Nanobody substitutions against a T9SS type A sorting domain

The binder covered a patch of beta strands and adjoining loops, largely hydrophobic with a few charged side chains, on a T9SS type A sorting domain-containing protein from the Bacteroidota/Chlorobiota group. All structures and outcomes here were computed, and although plausible, none was verified by experiment.

Target: MKTAPDITYVKRKSEPIIPQTTILWQNYPNPFNPKTSIRYSIRSNLDVSIKVYDLLGKEIATLVNEKKPAGAYTVEFDASKLSSGIYFYQLQAGDFIETKKMILMR

Starting nanobody: QVQLQESGGGLVQPGGSLRLSCAASGFTISDYILGWFRQAPGKEREFVAASLQESGFTNYADSVKGRFTISTDNAKNTVYLQMNSLNSGDTAVYYCAADEVSGSSRSGPVGLSYWGQGTQVTVSS

The two are predicted to dock like this:
């Protein structure tokens, strides 16, 4: 049984941890076979994408493409259908862009 | 200042061999991803070969496997592409490209950061 309409008084409760910066982490494991985890954080509510590209810069996968609240996240990449090689992954979060490399060794 | 300069292109008969060289300056090739790419007239650029010494990684496009070999000479800071059993489908401008193994880019298009100017290979029929 609840009677607490006091949502206005919850502003003093502990807040979720909100990252201070937008960060893209190096995938782990790296090199990987065939799965790896990509961790990232965003400091505000943003449109977020994570896309994978080959060595020529051709987009080959989209892992994330949605609006997300501020927070820390992990997405798994399954490269079972790709050849061994070097791939790029790029985080775009609002105006933030960062690209890192990952090594698939099947 | 990073530079890549290809050489060794030319005219060759079908079945012949050619070795391309890519001399690098401004970085040490043993620490970099190294690649060979090619573009035939009217076609998109395509991957040919890549290597990364630190991981022992090498990879080739299916169309050149068994015929082409990427190699390096760290003392000369040079990467090579040995091309054997050439056919008319190998006619293209060949590009050397490179990038750091680690680190990140916050601007620019996705792709390898450094490119040579290309060297023409022509396999005559």

Numbering runs sequentially along each chain, without an antibody scheme. Residues belong to the binder unless marked as the target's.

1. The first mutant combined I to L at position 33, F to I at 57, D to G at 99 and E to R at 100. I33 had touched target I86 and K101, F57 had covered target S84 to I86, and both acidic residues had bonded to target K101. Computed binding went down. The pose shifted, I57 moved to target I103, and positions 99 and 100 lost steady contact, so several anchors had probably gone at once.

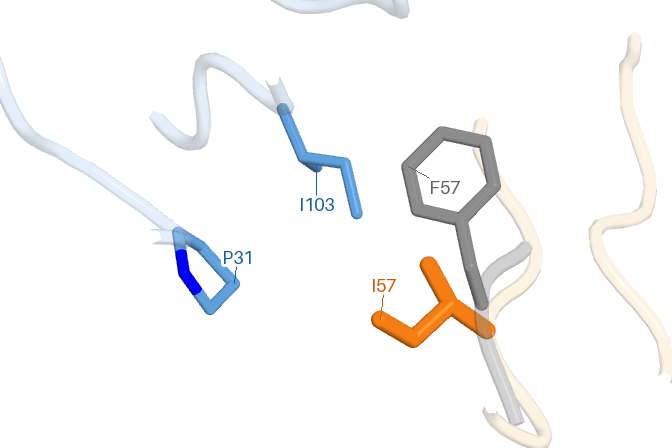
F to I at 57 near target P31 and I103, with the old binder overlaid on the new pose (old side chain gray, new orange, target blue). Throughout, dashed lines are the polar contacts of just the one model drawn; the text counts only contacts that most of the models share.

2. Next came S to T at positions 55 and 105, S to V at 102 and R to Y at 106. S55 and S102 had grazed the target, S105 had paired with target T99 through the backbone, and R106 had formed a salt bridge with target E98. The mutant was inferior by the score. Both bonds disappeared and only glancing contacts remained at these positions, suggesting that CDR3 had loosened from the strand.

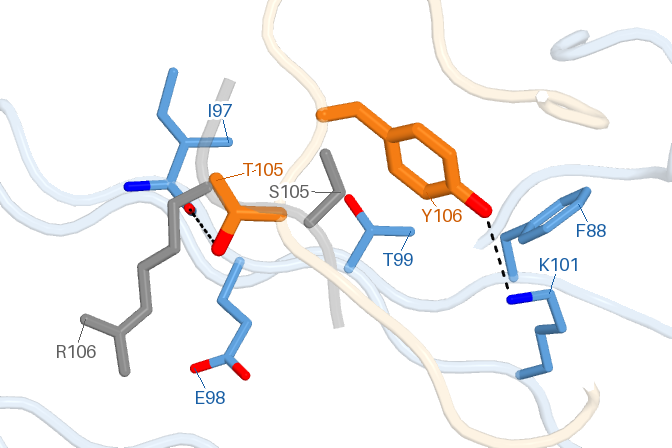
R to Y at 106 and S to T at 105 near target I97, E98 and T99, with the old binder overlaid.

3. S to Q at position 105, the backbone partner of target T99, accompanied P to H at 109, which had no steady contact. The score was essentially unchanged. Q105 kept the pairing and reached target F88 and K101, but R106 lost its salt bridge, perhaps cancelling the gain.

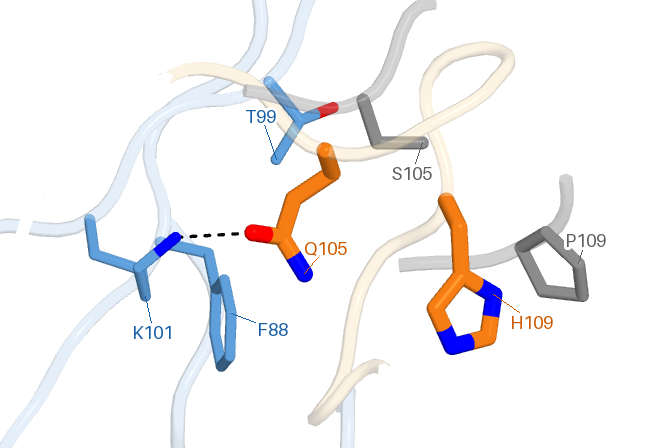
S to Q at 105 and P to H at 109 beside target F88, T99 and K101.

4. F to R at position 57 was paired with G to S at 111. F57 had lain across target S84 to I86, while G111 had skimmed target L55 and F88. This mutant was predicted to bind worse. S111 stayed peripheral and R57 rested on target M105 instead; a flexible, charged chain probably covered the original patch less well than a ring.

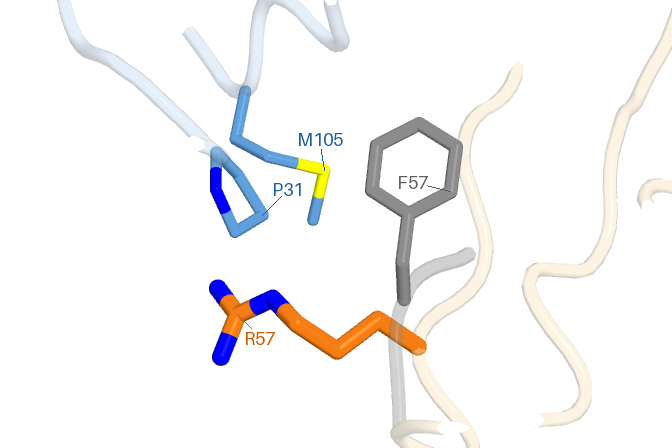
F to R at 57 near target P31 and M105, with the old binder overlaid.

5. L to S at position 112 replaced a CDR3 side chain nestled against target L55 and F88. Computed binding fell steeply. The model could not place the binder reliably, suggesting that a small polar residue could not stand in for this hydrophobic anchor.

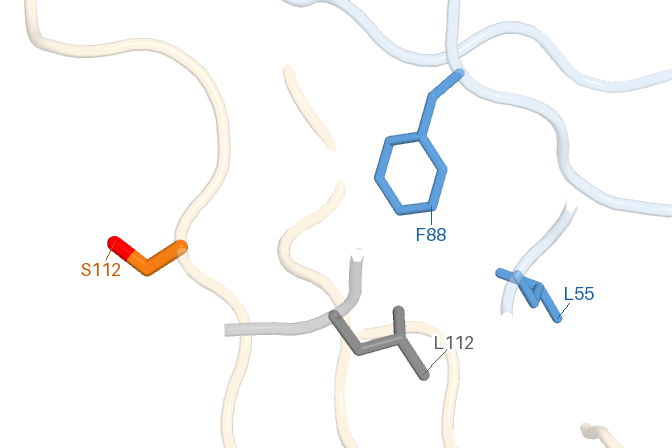
L to S at 112 near target L55 and F88, with the mutant laid onto the earlier pose.

6. G to V at position 111 enlarged a residue in faint contact with target L55 and F88. Predicted binding held level. V111 only brushed target F88, apparently too far out to matter.

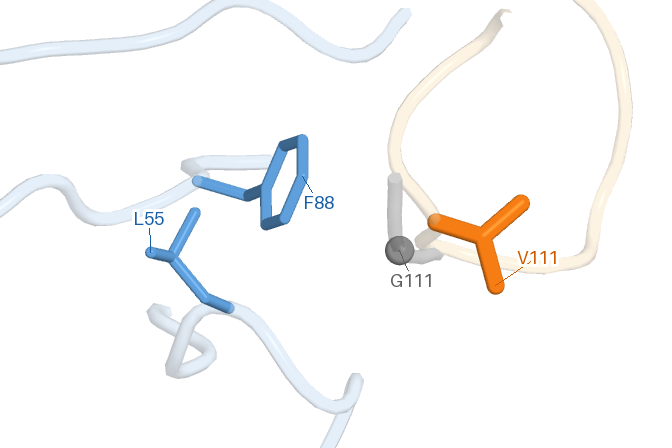
G to V at 111 beside target L55 and F88.

7. V to M at position 101 came with P to H at 109. V101 had just reached target K101, and P109 had no stable partner. The mutant was superior by the score and became the best design so far. M101 stretched along target K101, M102 and I103, and G103 gained a backbone hydrogen bond to target K101. H109 only grazed target T99, so the longer hydrophobic chain was the likelier contributor, though neither substitution was tested alone.

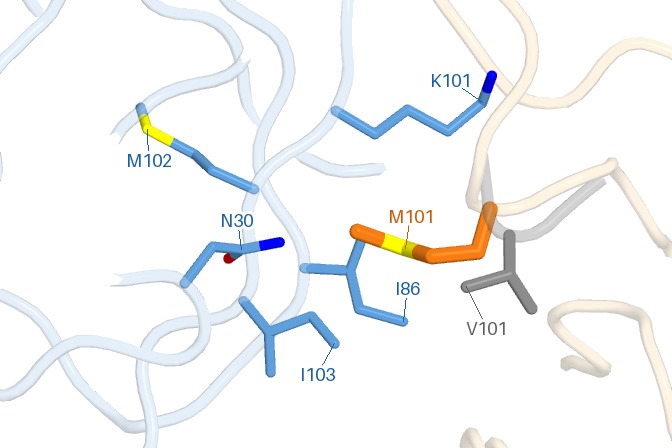
V to M at 101 against target K101, M102 and I103.

8. On that design, the substitutions were F to W at position 57, N to T at 59, D to N at 99 and G to I at 103. F57 had covered target S84 to I86 and I103, N59 had bonded to the target S84 backbone, and D99 and G103 had held target K101. The mutant was predicted to bind far worse. All three polar links vanished and W57 settled on target M105, losses that probably added up.

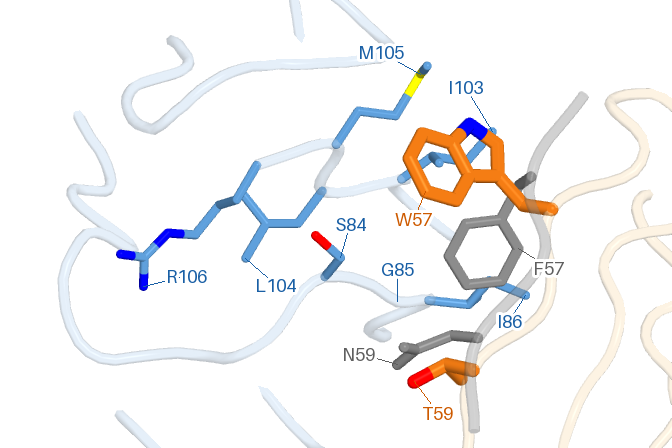
F to W at 57 and N to T at 59 near target S84, G85, I86 and M105.

9. S to Y at position 105 altered the residue paired with the target T99 backbone. The score hardly moved. Y105 preserved the pairing and hydrogen-bonded to target K101, but D99 and G103 lost their bonds to that lysine, an apparently even trade.

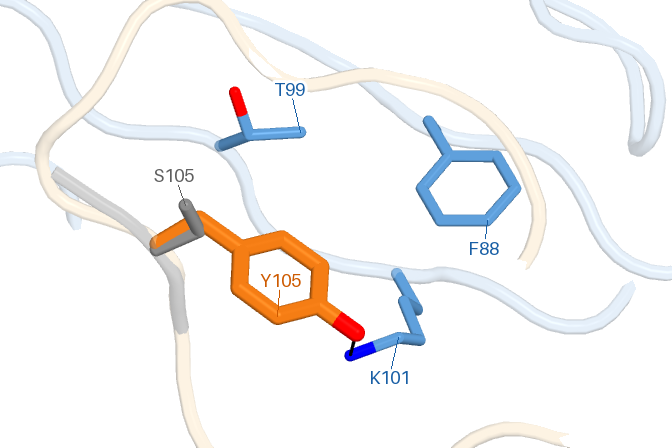
S to Y at 105 beside target F88, T99 and K101.

10. R to K at position 106 changed the salt-bridge partner of target E98. Computed binding stayed about the same. K106 still leaned on that glutamate without the bridge, which therefore seemed to add little.

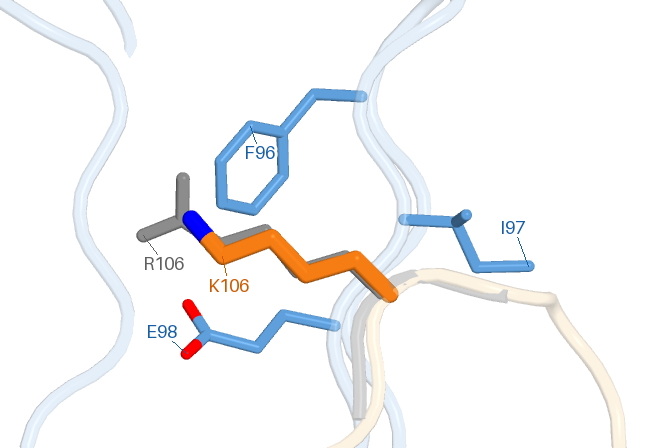
R to K at 106 beside target F96, I97 and E98.

11. I to V at position 33 and D to W at 99 changed two neighbors of target K101, the first also touching target I86. The result was markedly inferior by the score. V33 kept only target I86, while W99 turned to target L55 and F88. F37 lost target L55 and E100 lost its backbone bond to target K101, suggesting that the bulky indole disturbed existing contacts.

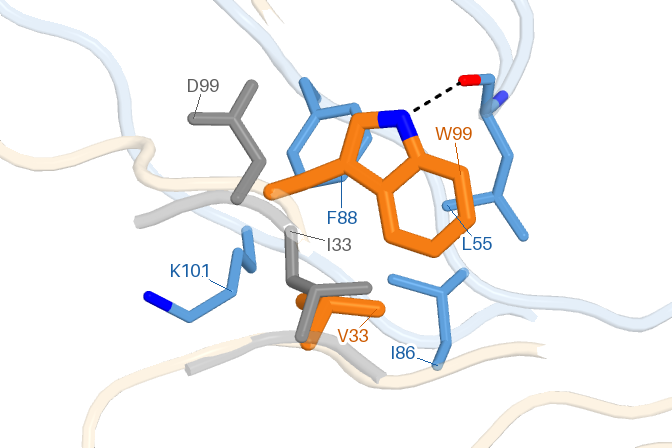
I to V at 33 and D to W at 99 among target L55, I86, F88 and K101, with the old binder overlaid.

12. L to I at position 52 joined V to A at 110. L52 had grazed target I103, and V110 had sat against target Y53, G57 and F88. Predicted binding was similar. I52 engaged target I86 and I103, perhaps offsetting the smaller A110, which retained only target Y53.

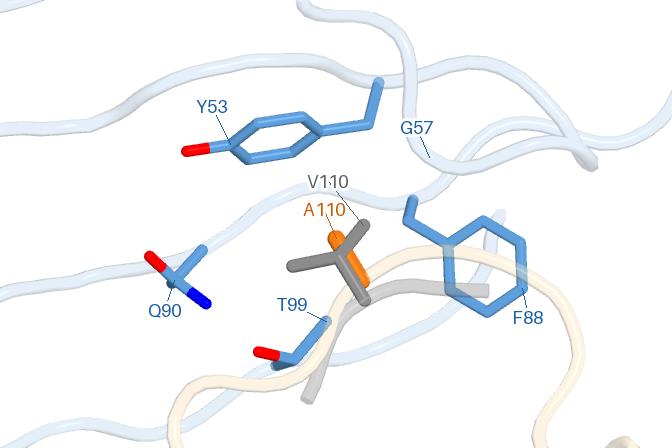
V to A at 110 near target Y53, G57 and F88.

13. S to Y at position 55 enlarged a CDR2 residue that had only brushed target I103 and M105. Computed binding went up, making this the best design so far. Y55 lay against target P31 and I103, probably burying hydrophobic surface that serine was too short to cover.

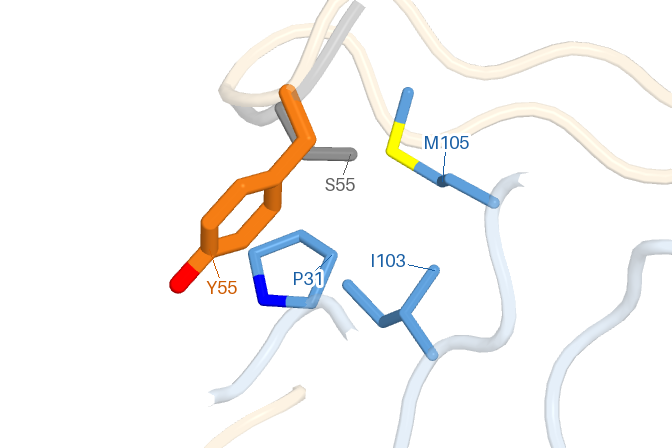
S to Y at 55 beside target P31, I103 and M105.

14. With Y55 retained, M to L at position 101 was combined with L to I at 112. M101 had spanned target K101 to I103, and L112 had touched target L55. The mutant scored about equally. L101 reached only target I103, while I112 kept target L55 and added a backbone bond to it. Both positions seemed to accept another hydrophobic residue.

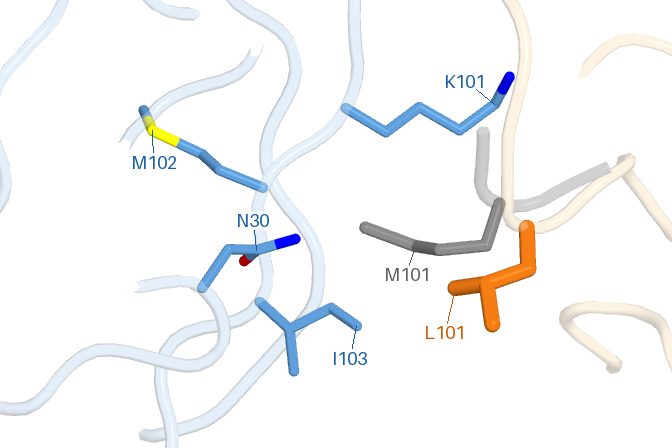
M to L at 101 near target K101, M102 and I103.

15. This mutant carried E to S at position 54, E to D at 100, M to F at 101 and S to F at 105. E54 had no steady contact, E100 and S105 had made backbone bonds to target K101 and T99 respectively, and M101 had spanned target K101 to I103. Computed binding showed no clear change. Those contacts survived, plausibly because backbone bonds depend little on the side chain and F101 covered the same residues. F105 also reached target F88 and K101, without net benefit.

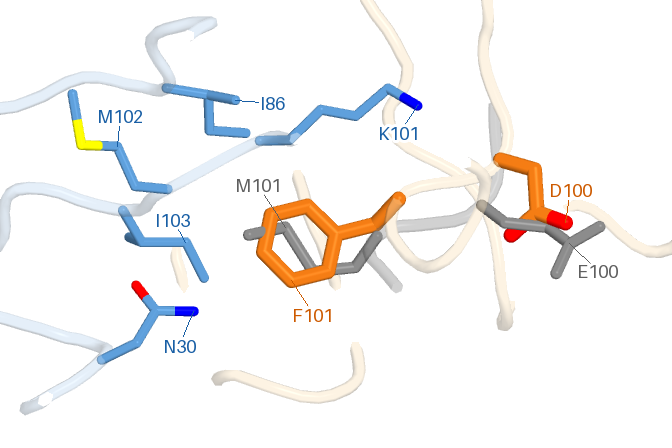
M to F at 101 and E to D at 100 beside target K101, M102 and I103.

16. I to F at position 29, L to V at 52, G to N at 56 and S to Y at 105 were made together. I29 and G56 had lacked steady contacts, L52 had touched target I103, and S105 had paired with target T99. The mutant was predicted to bind better and was kept. V52 added target I86 and Y105 added target F88, while F29 and N56 still made no lasting contact. Similar contacts had arisen in mutants that scored level, so they did not fully explain the gain.

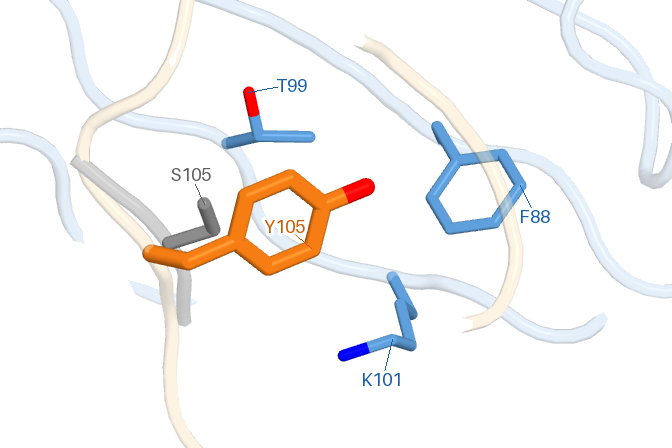
S to Y at 105 against target F88, T99 and K101.

Mutant 16 was the best overall and was predicted to bind far better than the start. It carried F29, V52, Y55, N56, M101, Y105 and H109 in a confidently modelled interface.

Final nanobody: QVQLQESGGGLVQPGGSLRLSCAASGFTFSDYILGWFRQAPGKEREFVAASVQEYNFTNYADSVKGRFTISTDNAKNTVYLQMNSLNSGDTAVYYCAADEMSGSYRSGHVGLSYWGQGTQVTVSS

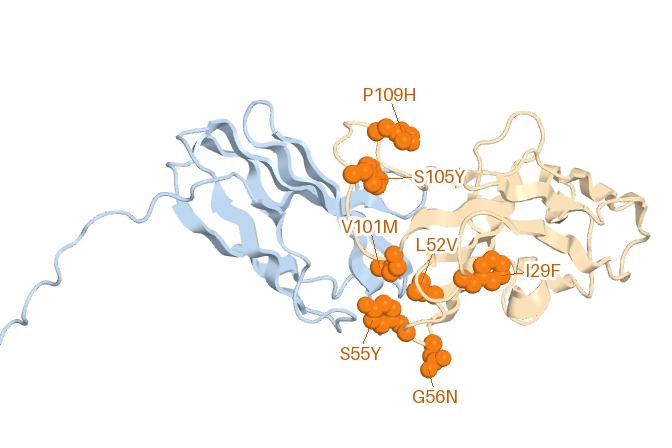
The final complex, with the target pale blue, the binder pale orange and side chains differing from the start as orange spheres.

The predictions favored hydrophobic cover at both ends of the site. Target L55 and L56 were held by framework F37, R45 and F47, together with leucine or isoleucine at 112. Target P31, I86 and I103 suited tyrosine at 55, an aliphatic residue at 52, phenylalanine at 57 and a sizeable hydrophobic residue at 101. They also favored keeping the backbone bonds from positions 100 and 105 to target K101 and T99, whereas individual salt bridges appeared dispensable. The clearest thing to avoid was a small polar residue at 112. Replacing I33, F57 or D99 also looked risky, although each was changed only alongside other substitutions.